# A nanobody on the helix and strands of a DUF1285 protein

The surface this nanobody covers comprises one face of a helix, the strands beside it and a loop near the C-terminus, with charged side chains scattered among nonpolar ones. The target is a DUF1285 domain-containing protein from Rhodospirillales. Every structure and every effect on binding described here comes from computation rather than experiment.

Target sequence: MTENLPNLSNLSRGGENNFPGPVGFTPRPGQIVCGDIDMRIDAQGLWHYLGSPIGRMELVKLFATVLRRDEAGDHWLITPAEMCRIRVDDAAFMAIELTTSGHGRDQEISFRTNIDQVFTLSDQHPLRIEIHPQTQEPAPYLALDHGLEAKLARPVFYEMVDLGVAEMVEQAHIYGVWSKGHFFPIGNMEDIEAP

Starting nanobody: QVQLVESGGGLVQAGGSLRLSCAASGSISSALSLGWYRQAPGKERELVAAIFVTGFIDYADSVKGRFTISRDNAKNTVYLQMNSLKPEDTAVYYCNFRRLRRSPDSDGRYSYWGKGTPVTVSS

Backbone model:
């Protein structure tokens, strides 16, 4: 039995909470801040509504067009009528494929997300890598539009690392990748101390 | 040209520990990454753990908290400490060395594998 699917024209289904809106946004006249709705993007980038996976990719892509991440890091579906907050466990998207063109410092590295968006690593879409302080595990993210991010899937991260080179930057050996004429650091090679 | 020799495998009871070693014929300080992979009969080879030139460490979800990868550059050796072993850890364990690329246009062989060391965890 199919559960009710979310509808972009009535995300809250008429429900309303006394709820602060997205940080950095001012509601337009007639726009309702509807608070939390039961929609979630899990750590693998799969969308859930009312606890069930949304099976229709075209619906997911439609919701992605109105997804925004505010200045506090919260995720909102923002339509002309409503601003509704959703839960995102890690990043809103996963980068699941890497392609390249060009060579050397003129190389372009592009990523395809789990909903078939394509973004090129560049000054407009830079790389950010978090390191878990205890385990030293990397969590690599590509910056997208609207404050959103794509987390690189493990195989994609390994492919990107394979494209890297060592460069001397301010008297330090930095490992990183070239894309669109810019160098994106992955990490400092002088910090690789084995236990 | 880099040769890798694994040792330390064997038979162990569930809950036990083993320490694998991988001796390299060349300097491991020049590696892009050093890692351990495993392959159980009838399954594809899978990552267990890797250390990157940047100091990043990556563990498969199934071994986090139980296994620890480490390296000794002076001895050109990489280790895998395996604790709280389970029968599901039964596999042939392979050492992997990926060579650091010095230029984006540089081609050539940059991944080397050992012959493997079998680990059997009995229940």
């Amino acid at each position: 039995m199919t559960e009710n699917l979310p509808n972009l024209s009535n995300l809250s289904r008429g429900g309303e909470n006394n709820f602060p809106g997205p940080v950095g946004f001012t509601p337009r006249p007639g726009q309702i801040v509807c608070g939390d709705i039961d929609m979630r993007i899990d750590a693998q980038g799969l969308w859930h509504y009312l606890g069930s996976p949304i099976g229709r990719m075209e619906l997911v892509k439609l919701f992605a067009t109105v997804l925004r991440r505010d200045e506090a890091g919260d995720h909102w579906l923002i339509t002309p009528a409503e601003m509704c907050r959703i839960r995102v466990d890690d990043a809103a998207f996963m980068a699941i494929e890497l392609t390249t063109s060009g060579h050397g410092r003129d190389q372009e590295i592009s990523f395809r997300t789990n909903i078939d968006q394509v973004f090129t690593l560049s000054d407009q879409h830079p790389l950010r890598i978090e390191i878990h302080p205890q385990t030293q595990e990397p969590a690599p993210y590509l910056a997208l539009d609207h404050g959103l991010e794509a987390k690189l899937a493990r195989p994609v991260f390994y492919e990107m690392v394979d494209l890297g080179v060592a460069e001397m930057v301010e008297q330090a050996h930095i490992y990183g990748v070239w894309s669109k004429g810019h160098f994106f650091p992955i990490g400092n090679m002088e910090d690789i101390e084995a236990p | 040209q880099v040769q890798l020799v694994e040792s330390g495998g064997g038979l162990v009871q569930a809950g036990g520990s083993l320490r694998l070693s991988c001796a390299a014929s060349g300097s491991i300080s020049s590696a892009l990454s050093l890692g351990w992979y495993r392959q159980a009969p009838g399954k594809e080879r899978e990552l267990v753990a890797a250390i990157f030139v940047t100091g990043f460490i990556d563990y498969a979800d199934s071994v986090k908290g139980r296994f620890t990868i480490s390296r000794d550059n002076a001895k050109n050796t990489v280790y895998l400490q395996m604790n709280s072993l389970k029968p599901e850890d039964t596999a042939v364990y392979y050492c992997n060395f990926r060579r650091l690329r010095r230029s984006p246009d540089s081609d050539g062989r940059y991944s080397y594998w050992g012959k493997g060391t079998p680990v059997t965890v009995s229940s």

Numbering is sequential along each chain, not by an antibody scheme. All mutations are in the binder, and each trial modifies, and is compared with, the best design so far, the incumbent.

## CDR3 and the helix face

Trial 1, P104T, is predicted to weaken binding. This CDR3 proline rests against the target's G104 and V165, whereas threonine finds no stable partner. Binder S103 picks up V165, but binder D105 loses its hydrogen bond to the target's G104 backbone. Proline's rigidity may help position the loop.

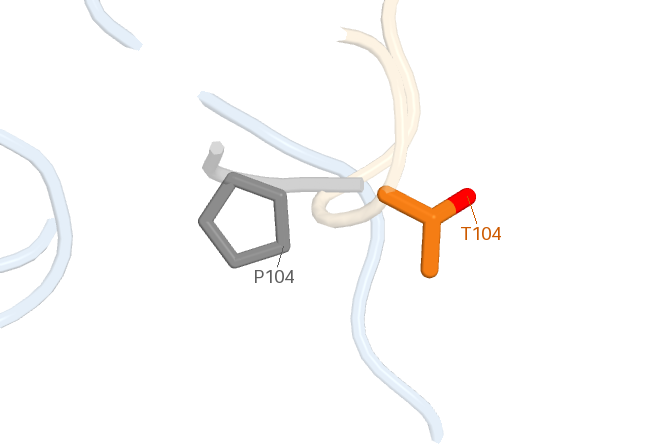
P104T, with the old binder laid onto the new pose, the old side chain gray and the new orange; target residues, blue in close-ups, are too distant to appear. Dashes in these pictures mark polar contacts in a single prediction; some don't hold up in repeat predictions, and the text doesn't count them.

In trial 2, F52L/S103I, predicted affinity decreases. The CDR2 phenylalanine spans Y158 and V161 on the target helix; leucine contacts F157 and Y158 instead. Isoleucine makes no lasting contact, and binder P104 and D105 lose theirs, so either loop could be responsible.

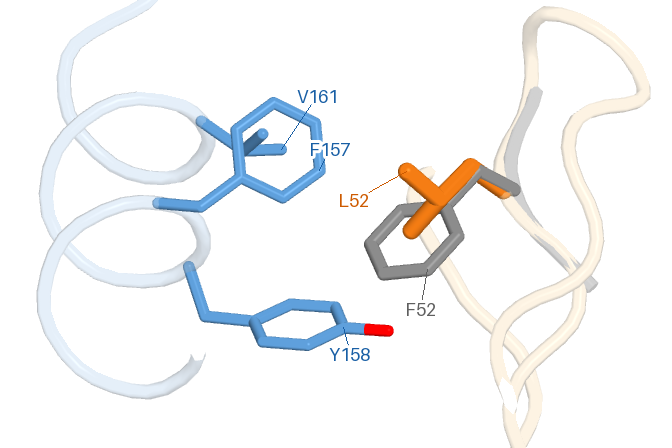
F52L beside target F157, Y158 and V161.

Trial 3, L32Y/D58K, is expected to hurt badly, and no reliable pose emerges. In the incumbent, L32 of CDR1 lies against target V161 and Y175, while D58 of CDR2 forms a salt bridge with target R154 and a hydrogen bond with Y158. Tyrosine may be too bulky, and lysine would put a positive charge beside R154.

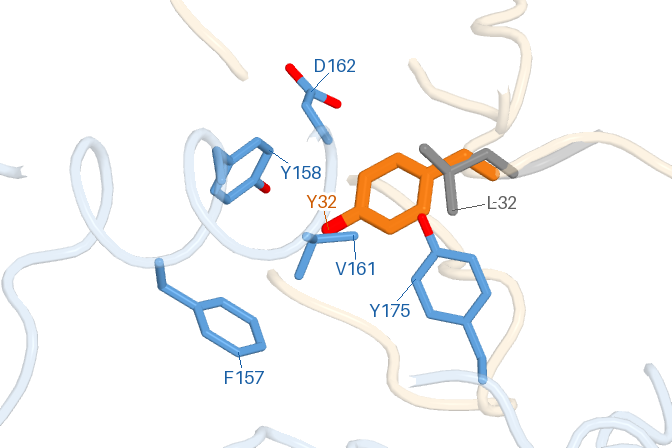
L32Y laid onto the earlier pose, near target V161, D162 and Y175.

Trial 4, L100P, gives a far poorer predicted binder. Proline keeps this CDR3 position's contact with target Y175, and binder P104 gains target W178, but F56 in CDR2 loses target I129, F157 and I186. A constrained CDR3 backbone may alter how the whole nanobody sits.

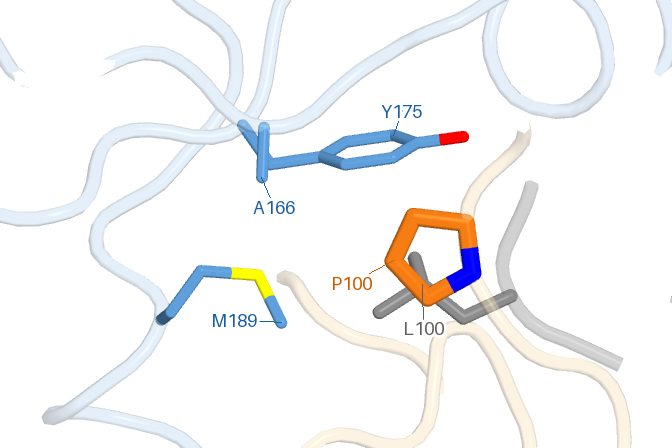
L100P with target A166, Y175 and M189.

With R101K, trial 5, predicted affinity is essentially unchanged. Both side chains merely graze target G164, V165 and A166, and arginine also brushes D162, so a conservative swap probably has little to disturb. The starting design remains the incumbent.

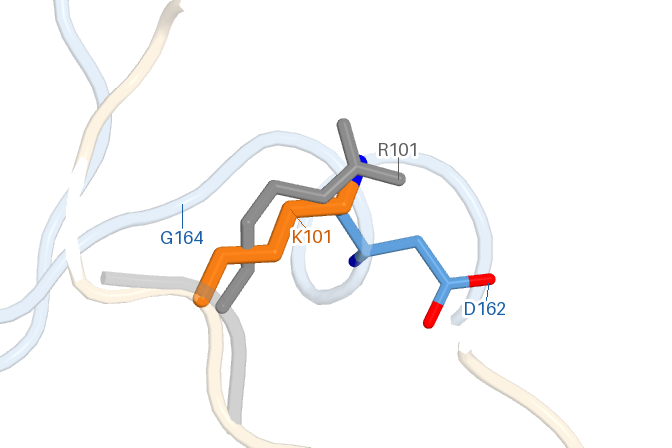
R101K near target D162 and G164.

## CDR2 and its surroundings

Trial 6, G55R/F56M, is predicted to strengthen binding. Glycine only skims target Q136; arginine reaches D191 and I192 in the target's acidic C-terminal loop and hydrogen-bonds to the D191 backbone. Methionine gives up target I129 but keeps the nonpolar cluster of I131, P138, F157 and I186. Added reach or a more adaptable fit could explain the gain, and both mutations enter the incumbent.

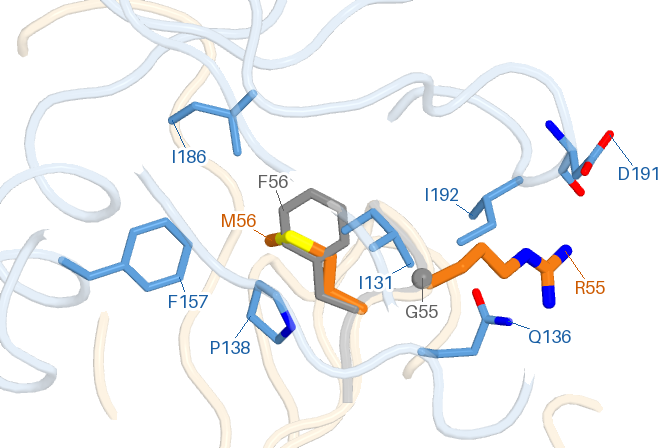
G55R/F56M among target I131, P138, F157, I186, D191 and I192.

Trial 7, S30D/A50R, is expected to make little difference. In CDR1, aspartate drops serine's contact with target P195, while arginine in CDR2, like alanine, hardly meets target Y158. Binder V53 loses target Y175 and binder D58 its hydrogen bond to Y158, apparently at little net cost. The incumbent stays.

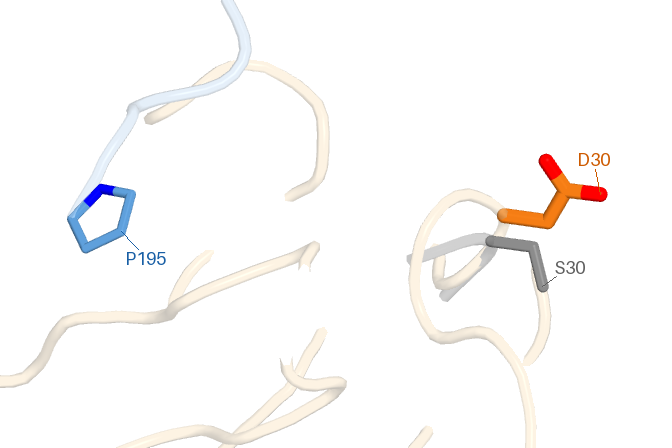
S30D beside target P195.

Predicted affinity decreases sharply in trial 8, D58P/R98G, which yields no trustworthy pose. The pair removes both salt bridges to the target helix: binder D58 with R154, and R98 of CDR3 with D162. Proline and glycine may also distort the binder's backbone, and the causes cannot be separated.

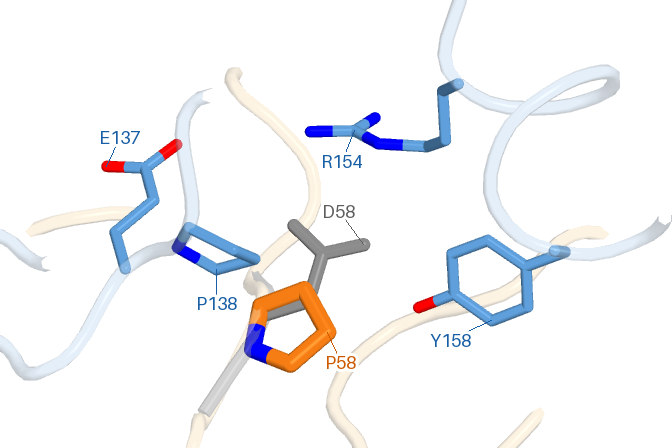
D58P laid onto the earlier pose, near target E137, R154 and Y158.

Trial 9, Y59N, is expected to enhance affinity. Either residue at this CDR2 position hydrogen-bonds to target R154 through its backbone. Binder R55 loses its bond to target D191 and binder V53 its contact with target Y175, so the contacts do not explain the gain. N59 joins the incumbent.

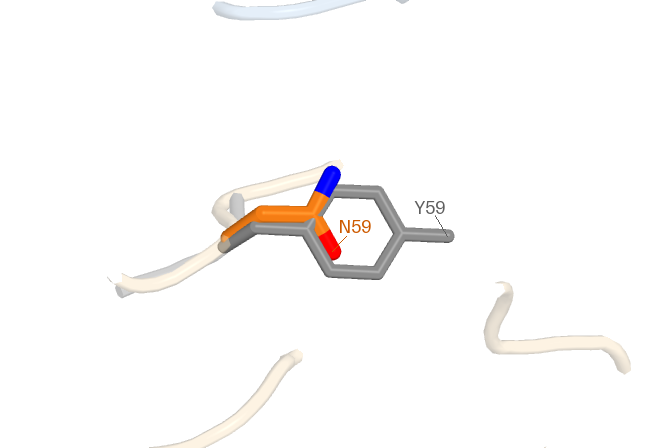
Y59N, with no target residue close enough to be drawn.

## The nonpolar contacts

Trial 10, L100V, is predicted to weaken binding greatly. Valine keeps target Y175 and adds V165 and A166, but the pose shifts. CDR2 makes some new contacts while binder F52, T54 and M56 lose target V161, G187 and I131, respectively. As with proline, touching Y175 is not enough; leucine's shape seems to help seat CDR2.

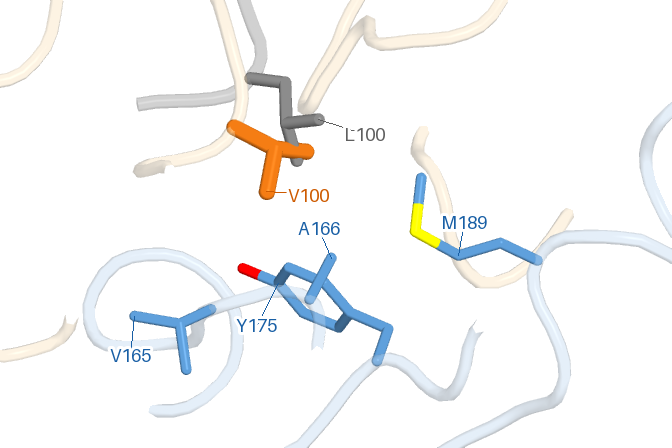
L100V with target V165, A166, Y175 and M189.

M56Q, in trial 11, makes a much poorer predicted binder. Glutamine retains target I131 and P138 and hydrogen-bonds to the I186 backbone, but no longer nestles against F157 and I186. Since it is close to methionine in size, the likely problem is a polar amide in a nonpolar site.

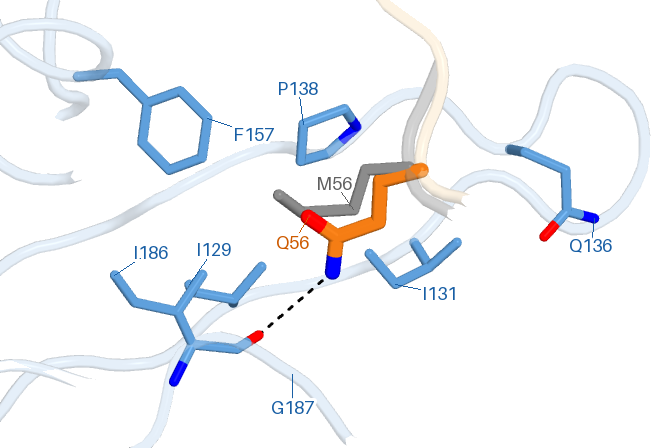
M56Q among target I131, P138, F157 and I186.

Trial 12, F52L on its own, is expected to reduce affinity substantially. Leucine again keeps target Y158 and trades V161 for F157. New contacts from binder L47 to target R154 and binder V53 to target Y175 do not compensate. The broad aromatic ring appears to suit this helix face better.

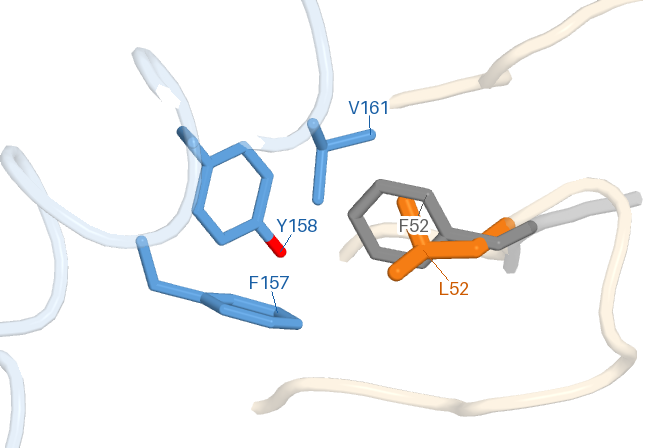
F52L against target F157, Y158 and V161.

For trial 13, L32I/A50G, predicted affinity decreases. Isoleucine holds target Y175 but loses V161, and glycine abandons alanine's faint contact with Y158. Binder F52 also loses target V161, and nearby CDR2 contacts rearrange. Uncovering that valine is a plausible cost, though neither mutation is isolated.

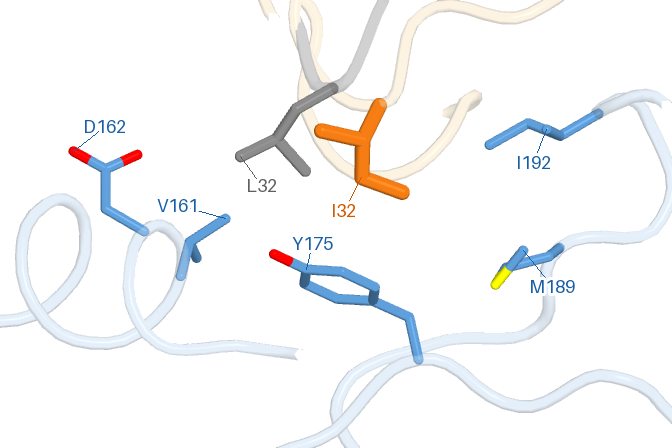
L32I near target V161, Y175 and M189.

## CDR2's polar contacts and the flanking loops

Trial 14, D58E/R101Y, is expected to hurt severely, leaving no dependable pose. Glutamate preserves the charge, but its extra length may spoil the fit to target R154 and Y158, close to the acidic E137. Tyrosine replaces an arginine that, in this incumbent, hydrogen-bonds to the target's D162 backbone. Either could be responsible.

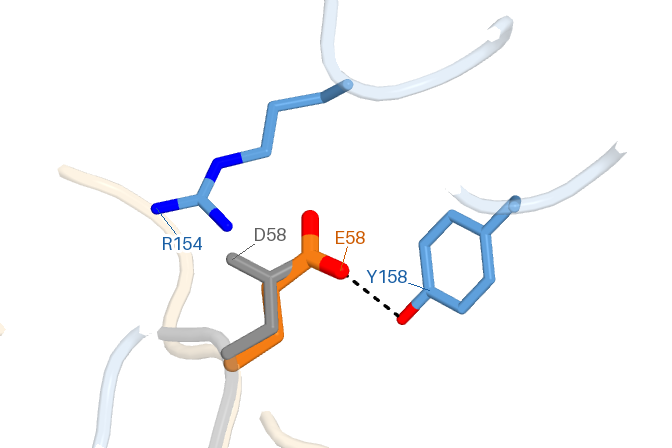
D58E beside target R154 and Y158.

Trial 15, R55K/I57P, is predicted to weaken binding markedly. Lysine turns arginine's contact with target E190 into a salt bridge, and binder N59 gains a hydrogen bond to target E137. Proline, however, has no amide hydrogen, and isoleucine's backbone pairing with target Q136 disappears. Binder M56 also loses target F157 and I186, suggesting that the pairing helps hold it in place.

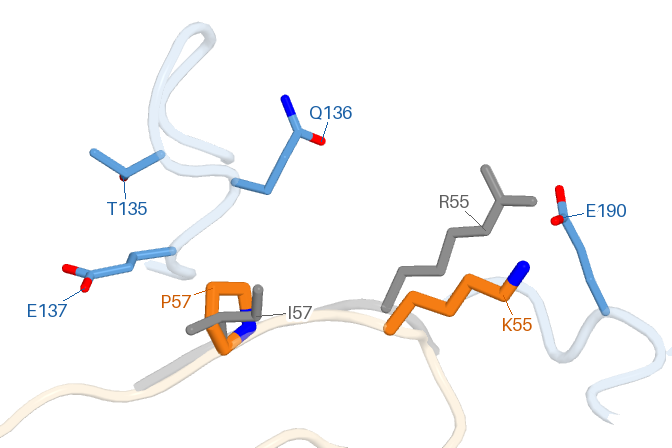
R55K/I57P with target Q136, E137 and E190.

L32V/F52Q, trial 16, gives a far poorer predicted binder whose pose cannot be placed with confidence. The original side chains share target V161, with L32 also covering Y175 and F52 covering Y158. Shortening one and making the other polar probably leaves this patch poorly matched.

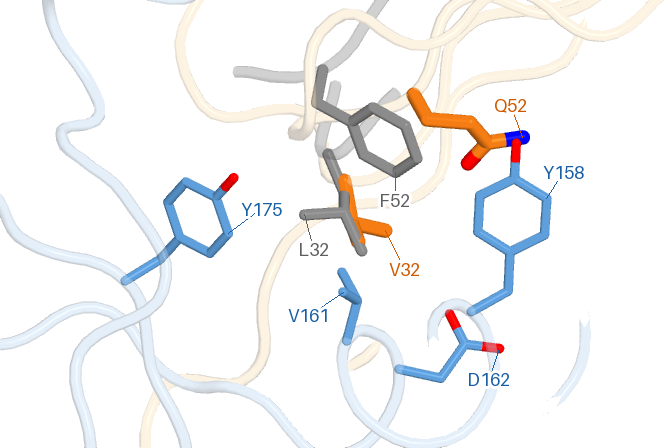
L32V/F52Q near target Y158, V161 and Y175.

Trial 17, L32I/T54D, is expected to reduce affinity. Isoleucine again keeps target Y175 and loses V161, this time adding M189. In CDR2, threonine lies against target G187 and N188; aspartate keeps G187 and pairs backbones with N188. Binder M56 meanwhile loses target F157 and I186, so the new hydrogen bond may come at the expense of nonpolar packing.

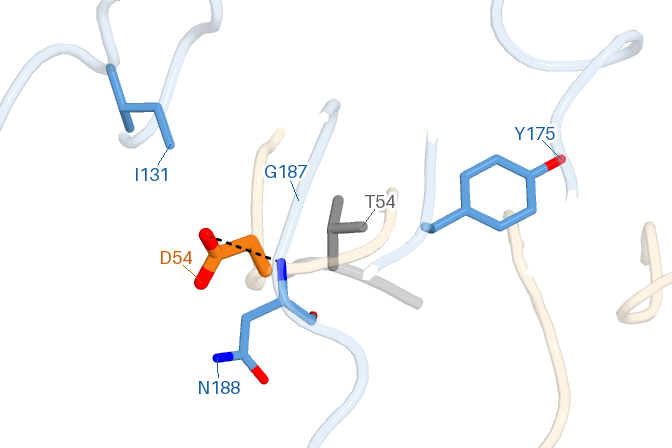
T54D beside target G187 and N188.

Trial 18, R55G/M56F, is predicted to weaken binding. It restores the starting residues while keeping N59. Phenylalanine regains target I129, but glycine loses arginine's contact with E190 and only skims Q136 and I192. This supports the R55/M56 pair without showing which member matters more.

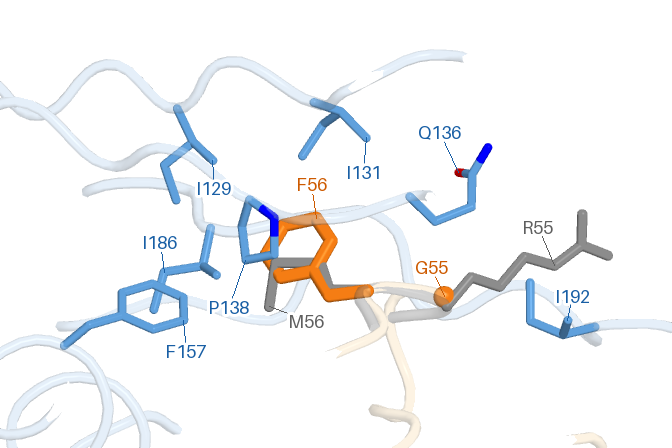
R55G/M56F among target I129, I131, Q136, F157, I186 and I192.

## The interface as a whole

The best design carries G55R/F56M/Y59N, all in CDR2. It is a better predicted binder than the start, with an interface modelled at moderate confidence.

Final nanobody: QVQLVESGGGLVQAGGSLRLSCAASGSISSALSLGWYRQAPGKERELVAAIFVTRMIDNADSVKGRFTISRDNAKNTVYLQMNSLKPEDTAVYYCNFRRLRRSPDSDGRYSYWGKGTPVTVSS

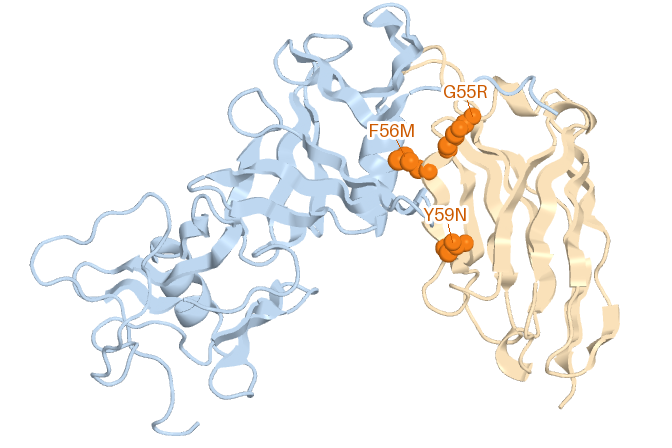
The final complex, with the target pale blue, the binder pale orange and side chains that differ from the start as orange spheres.

The predictions favor a binder that covers two nonpolar patches. Target Y158, V161 and Y175 suit phenylalanine at binder position 52 and leucine at 100, and probably leucine at 32, which is only ever changed alongside another residue. The cluster of target I131, P138, F157 and I186 suits a nonpolar side chain at binder position 56, best as methionine with arginine at 55 reaching the acidic loop. Asparagine is preferred to tyrosine at binder position 59, for reasons that remain unclear.

Around these patches, the predictions favor keeping the backbone pairing of binder I57 with target Q136, and the salt bridges from binder D58 and R98 to target R154 and D162, although none is tested alone. They argue against proline or valine at binder position 100, leucine at 52 and glutamine at 56, and less directly against proline at 57 or any replacement tried for D58. An extra hydrogen bond or salt bridge is best avoided if it comes with pulling binder residue 56 away from the target's F157 and I186.